# Recognition of an EthD Domain by a Nanobody: A Study in Side-Chain Substitution

The target is an EthD domain-containing protein from Bacteria.

Target sequence: MIKRVSFLRRKEGMDREAFLAHWTGPHAAIVRQLPGLRGLRFGRVQSWTPEEAAWDGVGEVWFDSIEAAHEAFATEPYLAMLIADRKLFIGEAQSCFVEEQTVVPPPDGR

Starting nanobody (VHH), numbered, like the target, sequentially along the chain shown: EVQLVESGGGLVQAGGSLRLSCVASGITLGGKMLAWYRQPPGNERDWVATIFKSFTVYADSVKGRFTVSRDNAKNTLYLQMNSLEPEDTATYYCWDYEEDIWGQGTLVTVSS

The predicted pose of the binder on its target:
């Protein structure tokens, strides 16, 4: 199991609530359909240090492997749809893949 | 010149149905990524649904009640709205992702 973590900053001039609505609305609706998707979480950033470098959101998606994730995001029609959709609201994004190690389990199986 | 023209809006009682049409001229809708949006009175536009080829996605508030379809021979996008609720009252717009073009809208009023 691998997790892809994405940090997102909204387009210059875009209202933050409009960004969050689009991200959790039409964008999420496309991502939910990705083949091999094992999990999806959206984190709305509440604070950042230093504040001037703040990102607006943290997206997390789970797949069986990095290869499965690459294959999923390269699959049509999702590839074309996500390319078009990201242009509407994302100003900047950075992503990485992480292998998680649980040191202290989150509450209630989170 | 590229134009999108919505029609089919009107007054309907809660629980009723309407089918909206969006007719395009100047472009071919087949294969394009298209959306329906709606603007409730006094509010901002809300996303309703998106279609790309045969793939469709819906806002949670309309899922299971609304269906988007396309007739390429008529160059027309449809929104079938069933089980309408007063909260569905809005001006409905079709939108083309690629051309960034909006129609003029068609008003749907759902009475209780």
């Amino acid at each position: 199991m691998i997790k892809r973590v994405s940090f997102l900053r909204r387009k210059e001039g875009m209202d933050r609530e409009a960004f969050l609505a689009h991200w959790t609305g039409p964008h999420a609706a496309i991502v939910r359909q990705l083949p091999g998707l094992r999990g999806l979480r959206f984190g709305r950033v509440q604070s950042w240090t230093p504040e001037e470098a703040a990102w607006d959101g943290v997206g997390e998606v789970w797949f069986d492997s990095i290869e499965a994730a690459h294959e999923a995001f390269a699959t049509e029609p999702y590839l074309a749809m996500l390319i078009a959709d990201r242009k509407l609201f994302i100003g900047e994004a950075q992503s990485c893949f992480v292998e998680e190690q649980t040191v202290v389990p989150p509450p209630d199986g989170r | 010149e590229v134009q999108l023209v919505e029609s089919g809006g009107g007054l309907v009682q809660a629980g009723g149905s309407l089918r909206l049409s969006c007719v395009a001229s100047g472009i071919t809708l087949g294969g394009k990524m298209l959306a329906w949006y709606r603007q409730p009175p006094g509010n901002e536009r809300d996303w309703v649904a998106t279609i790309f080829k045969s793939f469709t996605v819906y806002a949670d508030s309309v899922k299971g009640r609304f269906t988007v379809s396309r007739d390429n021979a008529k160059n027309t996008l449809y929104l079938q709205m069933n089980s309408l609720e007063p909260e569905d009252t809005a001006t409905y717009y079709c939108w083309d992702y690629e051309e960034d073009i909006w129609g003029q809208g068609t008003l749907v009023t759902v009475s209780s």

Every structure and every effect on binding described here was computed by a structure prediction model that scores interfaces; none was measured.

## T50R, V57W, Y58E and Y97R

This variant placed three substitutions in CDR2 (T50R, V57W, Y58E) and one in CDR3 (Y97R). Together they were predicted to impair binding to the target severely, and the starting design remained the baseline. In that design, the binder's Val57 packed against target residues Ala29, Ile30 and Gln33, and Tyr97 lay on Leu88. Thr50 and Tyr58 made only marginal contact, with Met81 and Ala29 respectively. The model could not place the variant with confidence. Three new charges facing a largely nonpolar surface may have contributed, but the four changes cannot be separated.

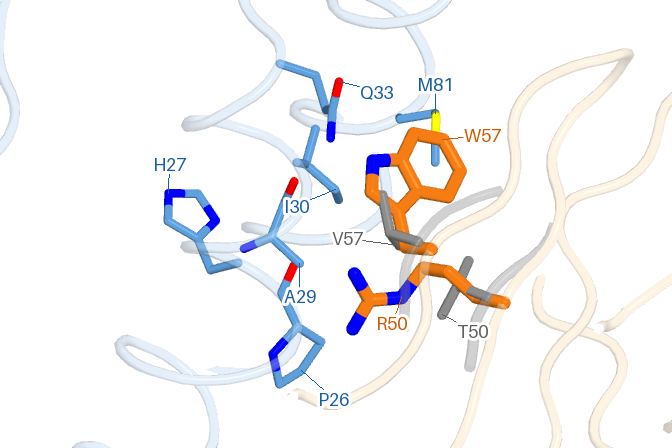
V57W and T50R, with the variant laid onto the earlier design's pose: old side chains gray, new ones orange, and target residues, including Ala29, Ile30, Gln33 and Met81, blue. Each close-up shows one of several predicted models, with close polar atoms joined by dashes; a bond that most other predictions lack is treated as absent in the text.

## M33F, F55V, V57S and W95Y

The substitutions fell in CDR1 (M33F), CDR2 (F55V, V57S) and CDR3 (W95Y). The set was predicted to underperform the baseline by a wide margin, so the baseline stood. Before the change, the binder's Met33 packed on target Met81, Phe55 on Pro77, Val57 on Ala29, Ile30 and Gln33, and Trp95 on Leu88. No reliable placement was obtained afterwards. V57S exchanged a nonpolar side chain for a polar one against Ala29 and Ile30, a plausible weakness, though the set does not show which change mattered most.

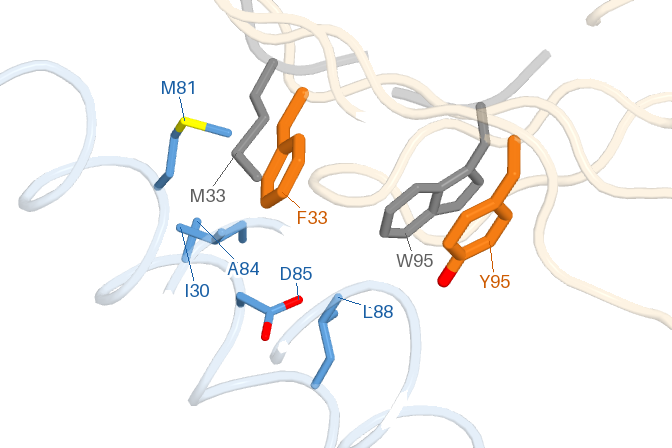
M33F and W95Y beside target residues Met81, Ala84, Asp85 and Leu88.

## F55A

This single substitution removed an aromatic ring from CDR2. The resulting binder was predicted to be tighter than the baseline, and it became the new baseline. Phe55 had packed on target Pro77; Ala55 packed on both Pro77 and Tyr78. The smaller side chain may simply have fitted better beside these two residues. A large aromatic group was evidently not required here for a favorable prediction.

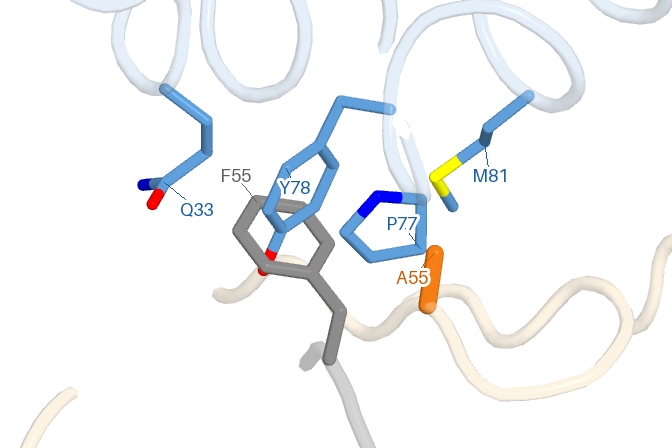
F55A beside target residues Pro77, Tyr78 and Met81.

## Y97D

In CDR3, an aromatic side chain was replaced by an acidic one. The substitution was predicted to impair binding to the target severely, and the F55A design remained the baseline. Tyr97 had packed on target Leu88, whereas Asp97 kept only a marginal contact with it. The likely reason is chemical: a small, charged side chain offers little to the aliphatic leucine that the tyrosine ring had covered.

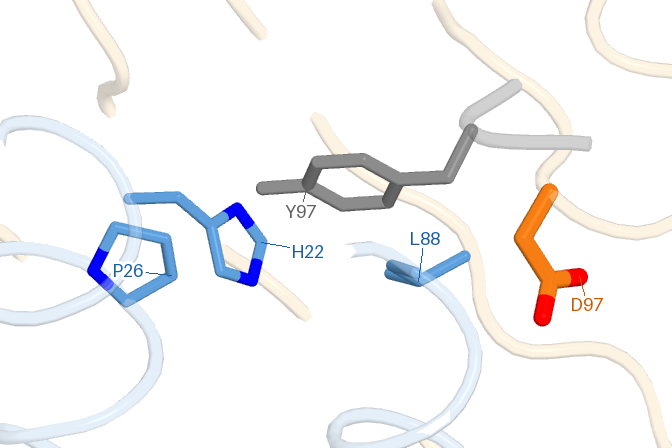
Y97D beside target residues His22, Pro26 and Leu88.

## T50L, F52P, A55T and Y58M

All four substitutions lay in CDR2. The set was predicted to fall far below the baseline, which was retained. In the baseline, the binder's Phe52 packed on target Ala80 and Met81, and Ala55 on Pro77 and Tyr78; Thr50 and Tyr58 contributed little, touching Met81 and Ala29 only lightly. The variant yielded no trustworthy binding arrangement. F52P removed an aromatic side chain from the Ala80–Met81 surface, which may have been costly, but the other three changes cannot be excluded.

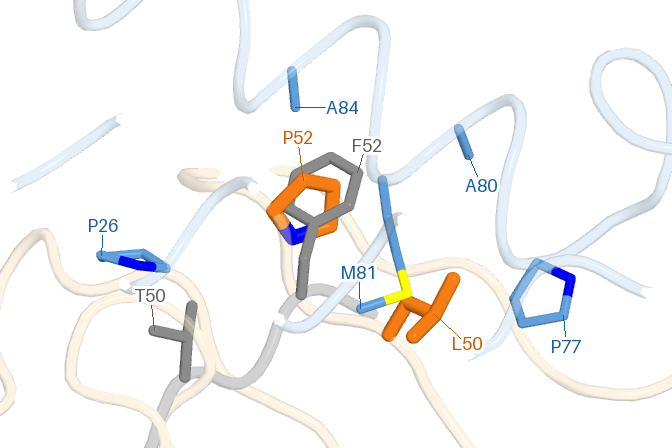
F52P and T50L beside target residues Pro77, Ala80, Met81 and Ala84.

## Y58H

This was a single exchange of one aromatic side chain for another, smaller and more polar, in CDR2. The variant was predicted to bind about as well as the baseline, which was kept. Both Tyr58 and His58 made only slight contact with target Ala29. With so little of the side chain engaged, its identity probably mattered little to the interface.

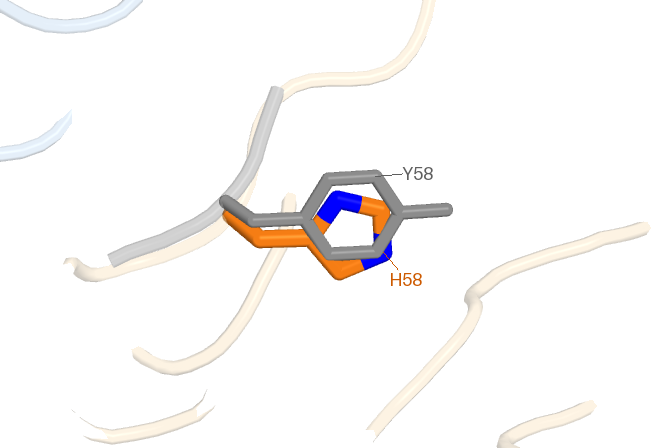
Y58H, with no target residue close enough to be drawn.

## V57F

Here a compact aliphatic side chain in CDR2 gave way to a large aromatic one. The substitution was predicted to impair binding to the target severely, and the baseline was unchanged. Val57 had packed on target Ala29, Ile30 and Gln33. Phe57 kept all three and added Tyr78 and Met81, so the contacts do not explain the loss. The ring may have been too bulky for the site, but the extra contacts show only that more touching did not mean a better prediction.

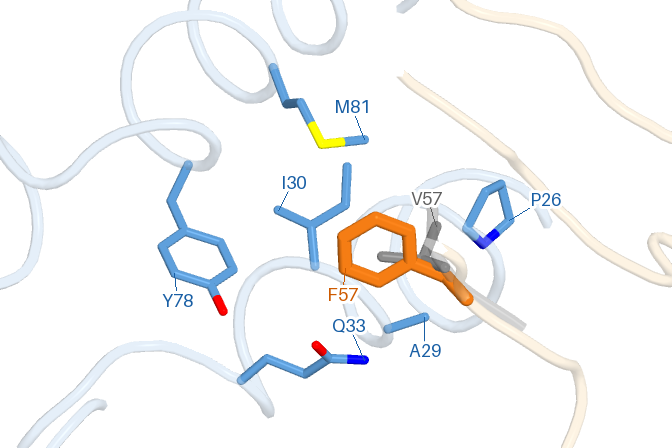
V57F beside target residues Ala29, Ile30, Gln33, Tyr78 and Met81.

## F52L, A55F, E98N and E99K

Two substitutions in CDR2 were combined with two in CDR3. The set was predicted to underperform the baseline, which therefore stood. Leu52 kept the contacts of Phe52 with target Ala80 and Met81. Phe55 packed on Pro77 but lost the contact that Ala55 had made with Tyr78. Positions 98 and 99 had no steady target contact before or after, while the unchanged Tyr97 gained a hydrogen bond to target Asp85. The return of a bulky ring at position 55 may have contributed, although the set does not isolate it.

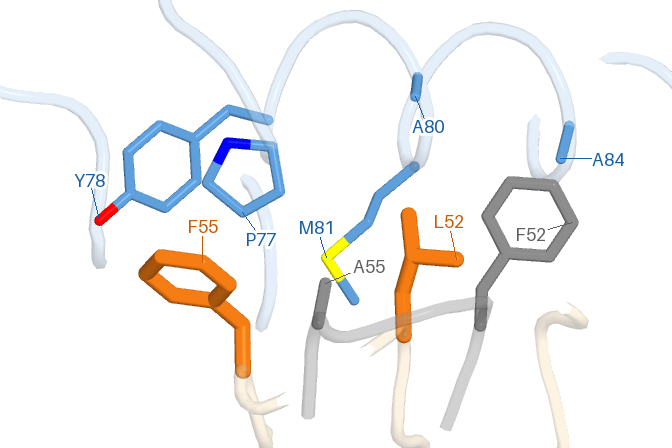
F52L and A55F beside target residues Pro77, Tyr78, Ala80 and Met81.

## F52L, S54G, A55V and V57L

These four CDR2 substitutions left the predicted binding about level with the baseline, which was retained. Leu52 packed on target Pro77 and Met81 in place of the Ala80 and Met81 contacts of Phe52. Val55 kept Pro77 and Tyr78 and added Met81; Leu57 kept Ala29, Ile30 and Gln33 and also reached Met81. Position 54 made no steady contact in either form. The nonpolar character of positions 52, 55 and 57 was preserved, which may be why the set was tolerated.

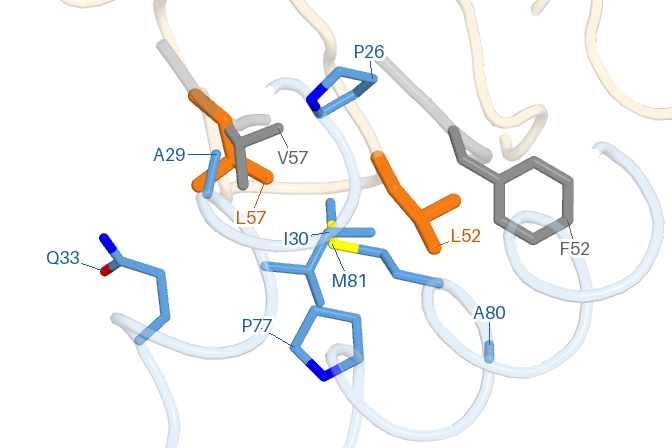
V57L and F52L beside target residues Ala29, Ile30, Gln33, Pro77 and Met81.

## K32S, F52L, A55L and D100K

This variant altered CDR1 (K32S), CDR2 (F52L, A55L) and CDR3 (D100K). It was predicted to be much looser than the baseline, which was not replaced. The binder also settled in a different pose. Leu52 now packed on target Pro26, Ala29, Ile30 and Met81, and Leu55 on Met81, Ala84 and Asp85. Lys100, at a position previously without steady contact, formed a hydrogen bond to Gln33; position 32 made no steady contact in either form. Because the whole arrangement moved, the result cannot be assigned to any one side chain.

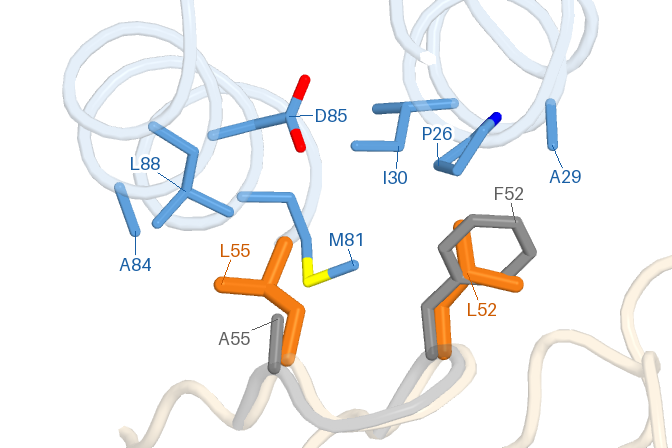
F52L and A55L, with the old binder laid onto the new pose, beside target residues Ala29, Ile30, Met81, Ala84 and Asp85.

## M33N

A single substitution in CDR1 replaced a nonpolar side chain with a polar amide. It was predicted to impair binding to the target severely, and the baseline remained in place. Met33 had packed on target Met81; Asn33 had only a faint contact with Ala84. Nearby, the binder's Phe52 gained Ile30 but lost Ala80. A polar side chain was probably a poor substitute for methionine against another methionine.

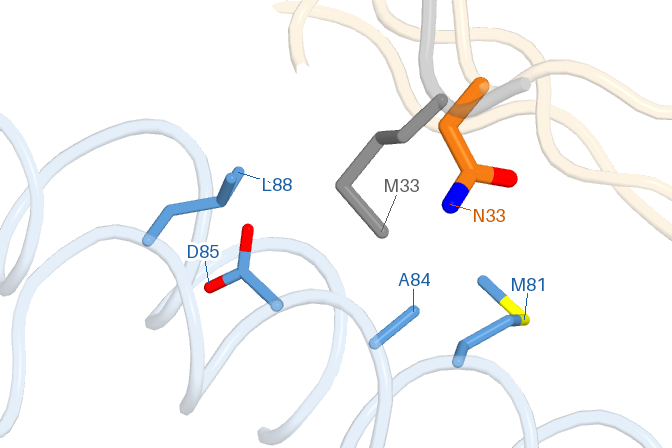
M33N beside target residues Met81, Ala84, Asp85 and Leu88.

## F52V, V57T, Y58F and Y97N

Three substitutions in CDR2 were joined by one in CDR3. The set was predicted to fall far short of the baseline, which was kept. The baseline's Phe52 had packed on target Ala80 and Met81, Val57 on Ala29, Ile30 and Gln33, and Tyr97 on Leu88, while Tyr58 made slight contact with Ala29. The variant could not be docked with any assurance. V57T and Y97N both introduced polarity at nonpolar contacts, a likely handicap, but their separate effects remain unknown.

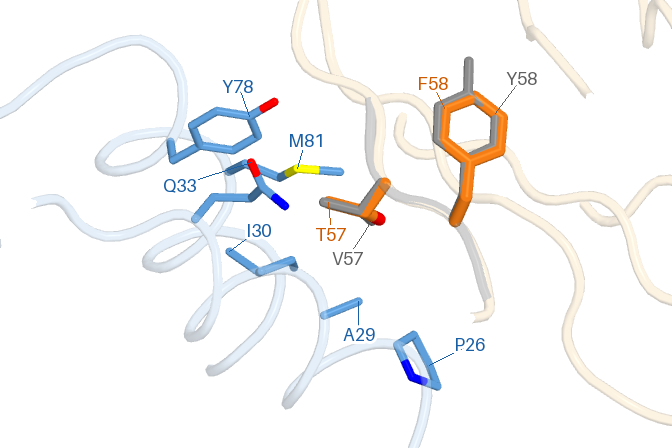
V57T and Y58F, with the variant laid onto the earlier design's pose, beside target residues Ala29, Ile30, Gln33 and Met81.

## V57R

This single CDR2 substitution exchanged valine for a long, positively charged side chain. The variant was predicted to be far looser than the baseline, which was unchanged. Val57 had packed on target Ala29, Ile30 and Gln33; with Arg57, the model gave no dependable pose. Placing a charge against the nonpolar Ala29 and Ile30 was probably unfavorable.

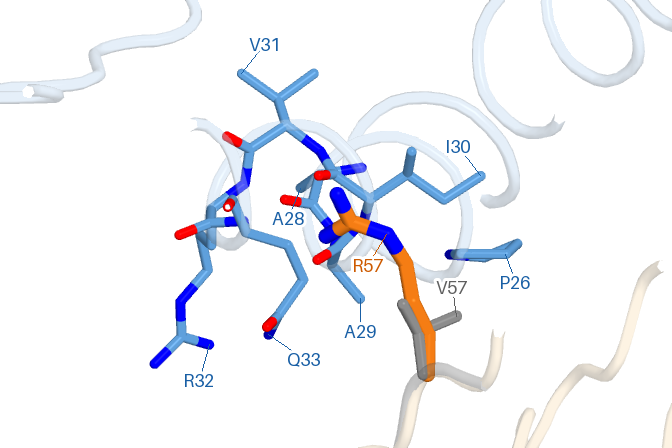
V57R, with the variant laid onto the earlier design's pose, beside target residues Ala29, Ile30, Arg32 and Gln33.

## M33A, F52Y, A55V and Y97I

The substitutions spanned CDR1 (M33A), CDR2 (F52Y, A55V) and CDR3 (Y97I). Together they were predicted to impair binding to the target severely, and the baseline stood. Met33 had packed on target Met81, Phe52 on Ala80 and Met81, Ala55 on Pro77 and Tyr78, and Tyr97 on Leu88. The placement of the variant was too uncertain to interpret. Loss of side-chain bulk at Met33 may have played a part, but no change was tested apart from the others.

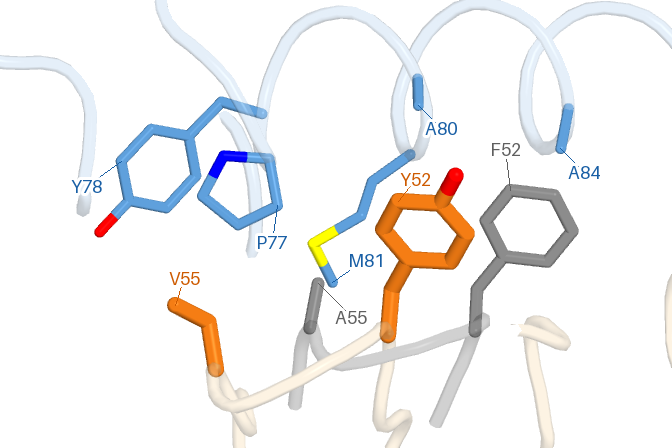
F52Y and A55V beside target residues Pro77, Tyr78, Ala80 and Met81.

## V57A

This substitution shortened the aliphatic side chain at position 57 in CDR2. The variant was predicted to underperform the baseline, which was retained. Ala57 still packed on target Ala29 but lost the contacts of Val57 with Ile30 and Gln33. The backbone of the binder's Thr56 gained a hydrogen bond to Gln33, apparently without full compensation. The smaller side chain probably covered too little nonpolar surface.

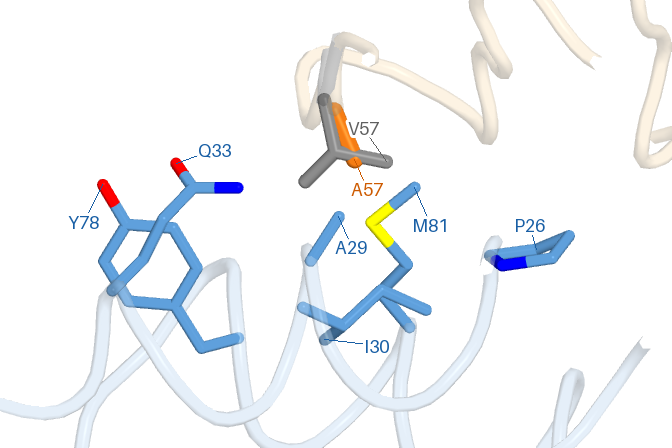
V57A beside target residues Ala29, Ile30 and Gln33.

## V57L

Here the same CDR2 position received a slightly larger aliphatic side chain. The variant was predicted to match the baseline, which was kept. Leu57 preserved the contacts with target Ala29, Ile30 and Gln33 and added Met81, while the binder's Ala55 lost its contact with Pro77. Gain and loss may roughly have balanced, since the nonpolar character of the site was unchanged.

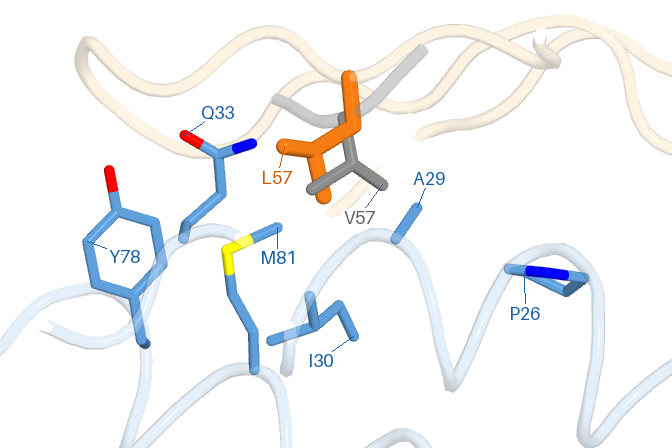
V57L beside target residues Ala29, Ile30, Gln33 and Met81.

## I51E, A55V, T56S and Y58F

All four substitutions lay in CDR2. The set was predicted to improve binding to the target, and it replaced the baseline. Val55 kept the contacts of Ala55 with target Pro77 and Tyr78 and added Met81, while the unchanged Lys53 gained packing on Pro77. Positions 51 and 56 made no steady contact before or after, and Phe58, like Tyr58, touched Ala29 only slightly. The added nonpolar contact at position 55 may have helped, but the same contacts accompanied a merely level prediction in the F52L, S54G, A55V and V57L set. The credit therefore belongs to the combination.

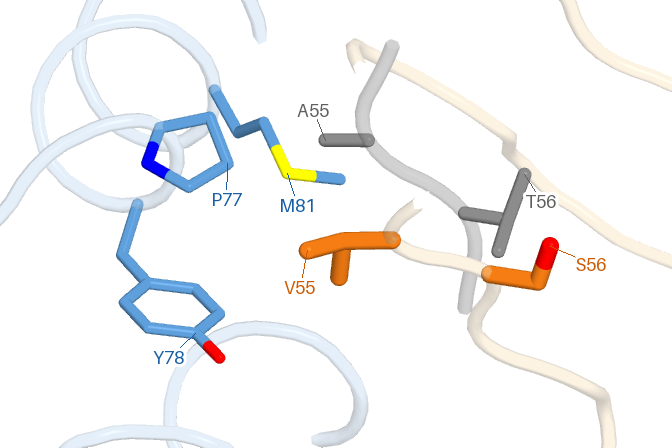
A55V and T56S beside target residues Pro77, Tyr78 and Met81.

## The Final Design

The best design overall was this last variant, which carried I51E, F55V, T56S and Y58F relative to the starting nanobody. It was predicted to bind better than the start, with a confidently modelled interface.

Final nanobody sequence: EVQLVESGGGLVQAGGSLRLSCVASGITLGGKMLAWYRQPPGNERDWVATEFKSVSVFADSVKGRFTVSRDNAKNTLYLQMNSLEPEDTATYYCWDYEEDIWGQGTLVTVSS

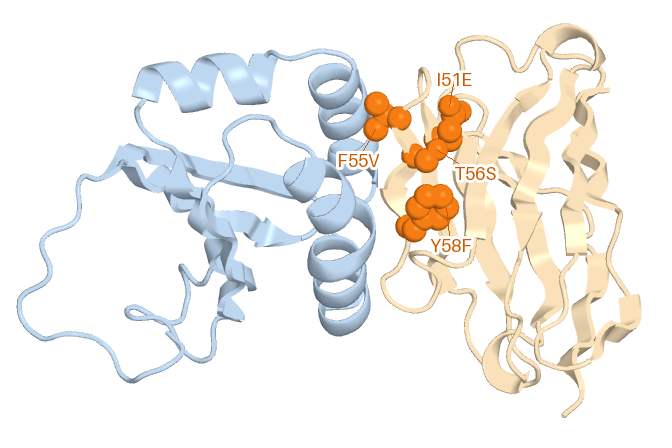
The whole final complex, with the target pale blue, the binder pale orange, and the side chains that differ from the start shown as orange spheres.

## What This Target Wants from a Binder

The predictions favor a binder that lays nonpolar side chains over the target's helical surface, with shape and size matched to each site. Position 57, facing Ala29, Ile30 and Gln33, favors a mid-sized aliphatic residue: valine and leucine were level, alanine was worse, and phenylalanine and arginine were much worse. Position 33 favors methionine against Met81; asparagine alone was strongly disfavored. Position 97 favors tyrosine on Leu88, and aspartate there was strongly disfavored.

Position 55, near Pro77 and Tyr78, favors a small nonpolar residue. Alanine alone improved on phenylalanine, and valine was present in the final design, although its own contribution was not isolated. Phe52 and Trp95 supply aromatic packing on Ala80 and Met81 and on Leu88, respectively. Both are sensible to retain, but neither was tested singly; leucine at 52 gave level, worse and much worse predictions in different sets.

Position 58 is peripheral and tolerated histidine. Framework residues Trp47, packed on Gly25, Pro26 and Ala29, and Asp60, in a salt bridge with Arg32, were never varied and are reasonably preserved. Lys63 lies near Arg32 with like charge, a possible liability that also went untested.

What the predictions advise against is polarity or charge at the buried contacts of positions 33, 57 and 97, and excess bulk at 55 and 57. A higher number of contacts is not a sufficient guide, as V57F showed.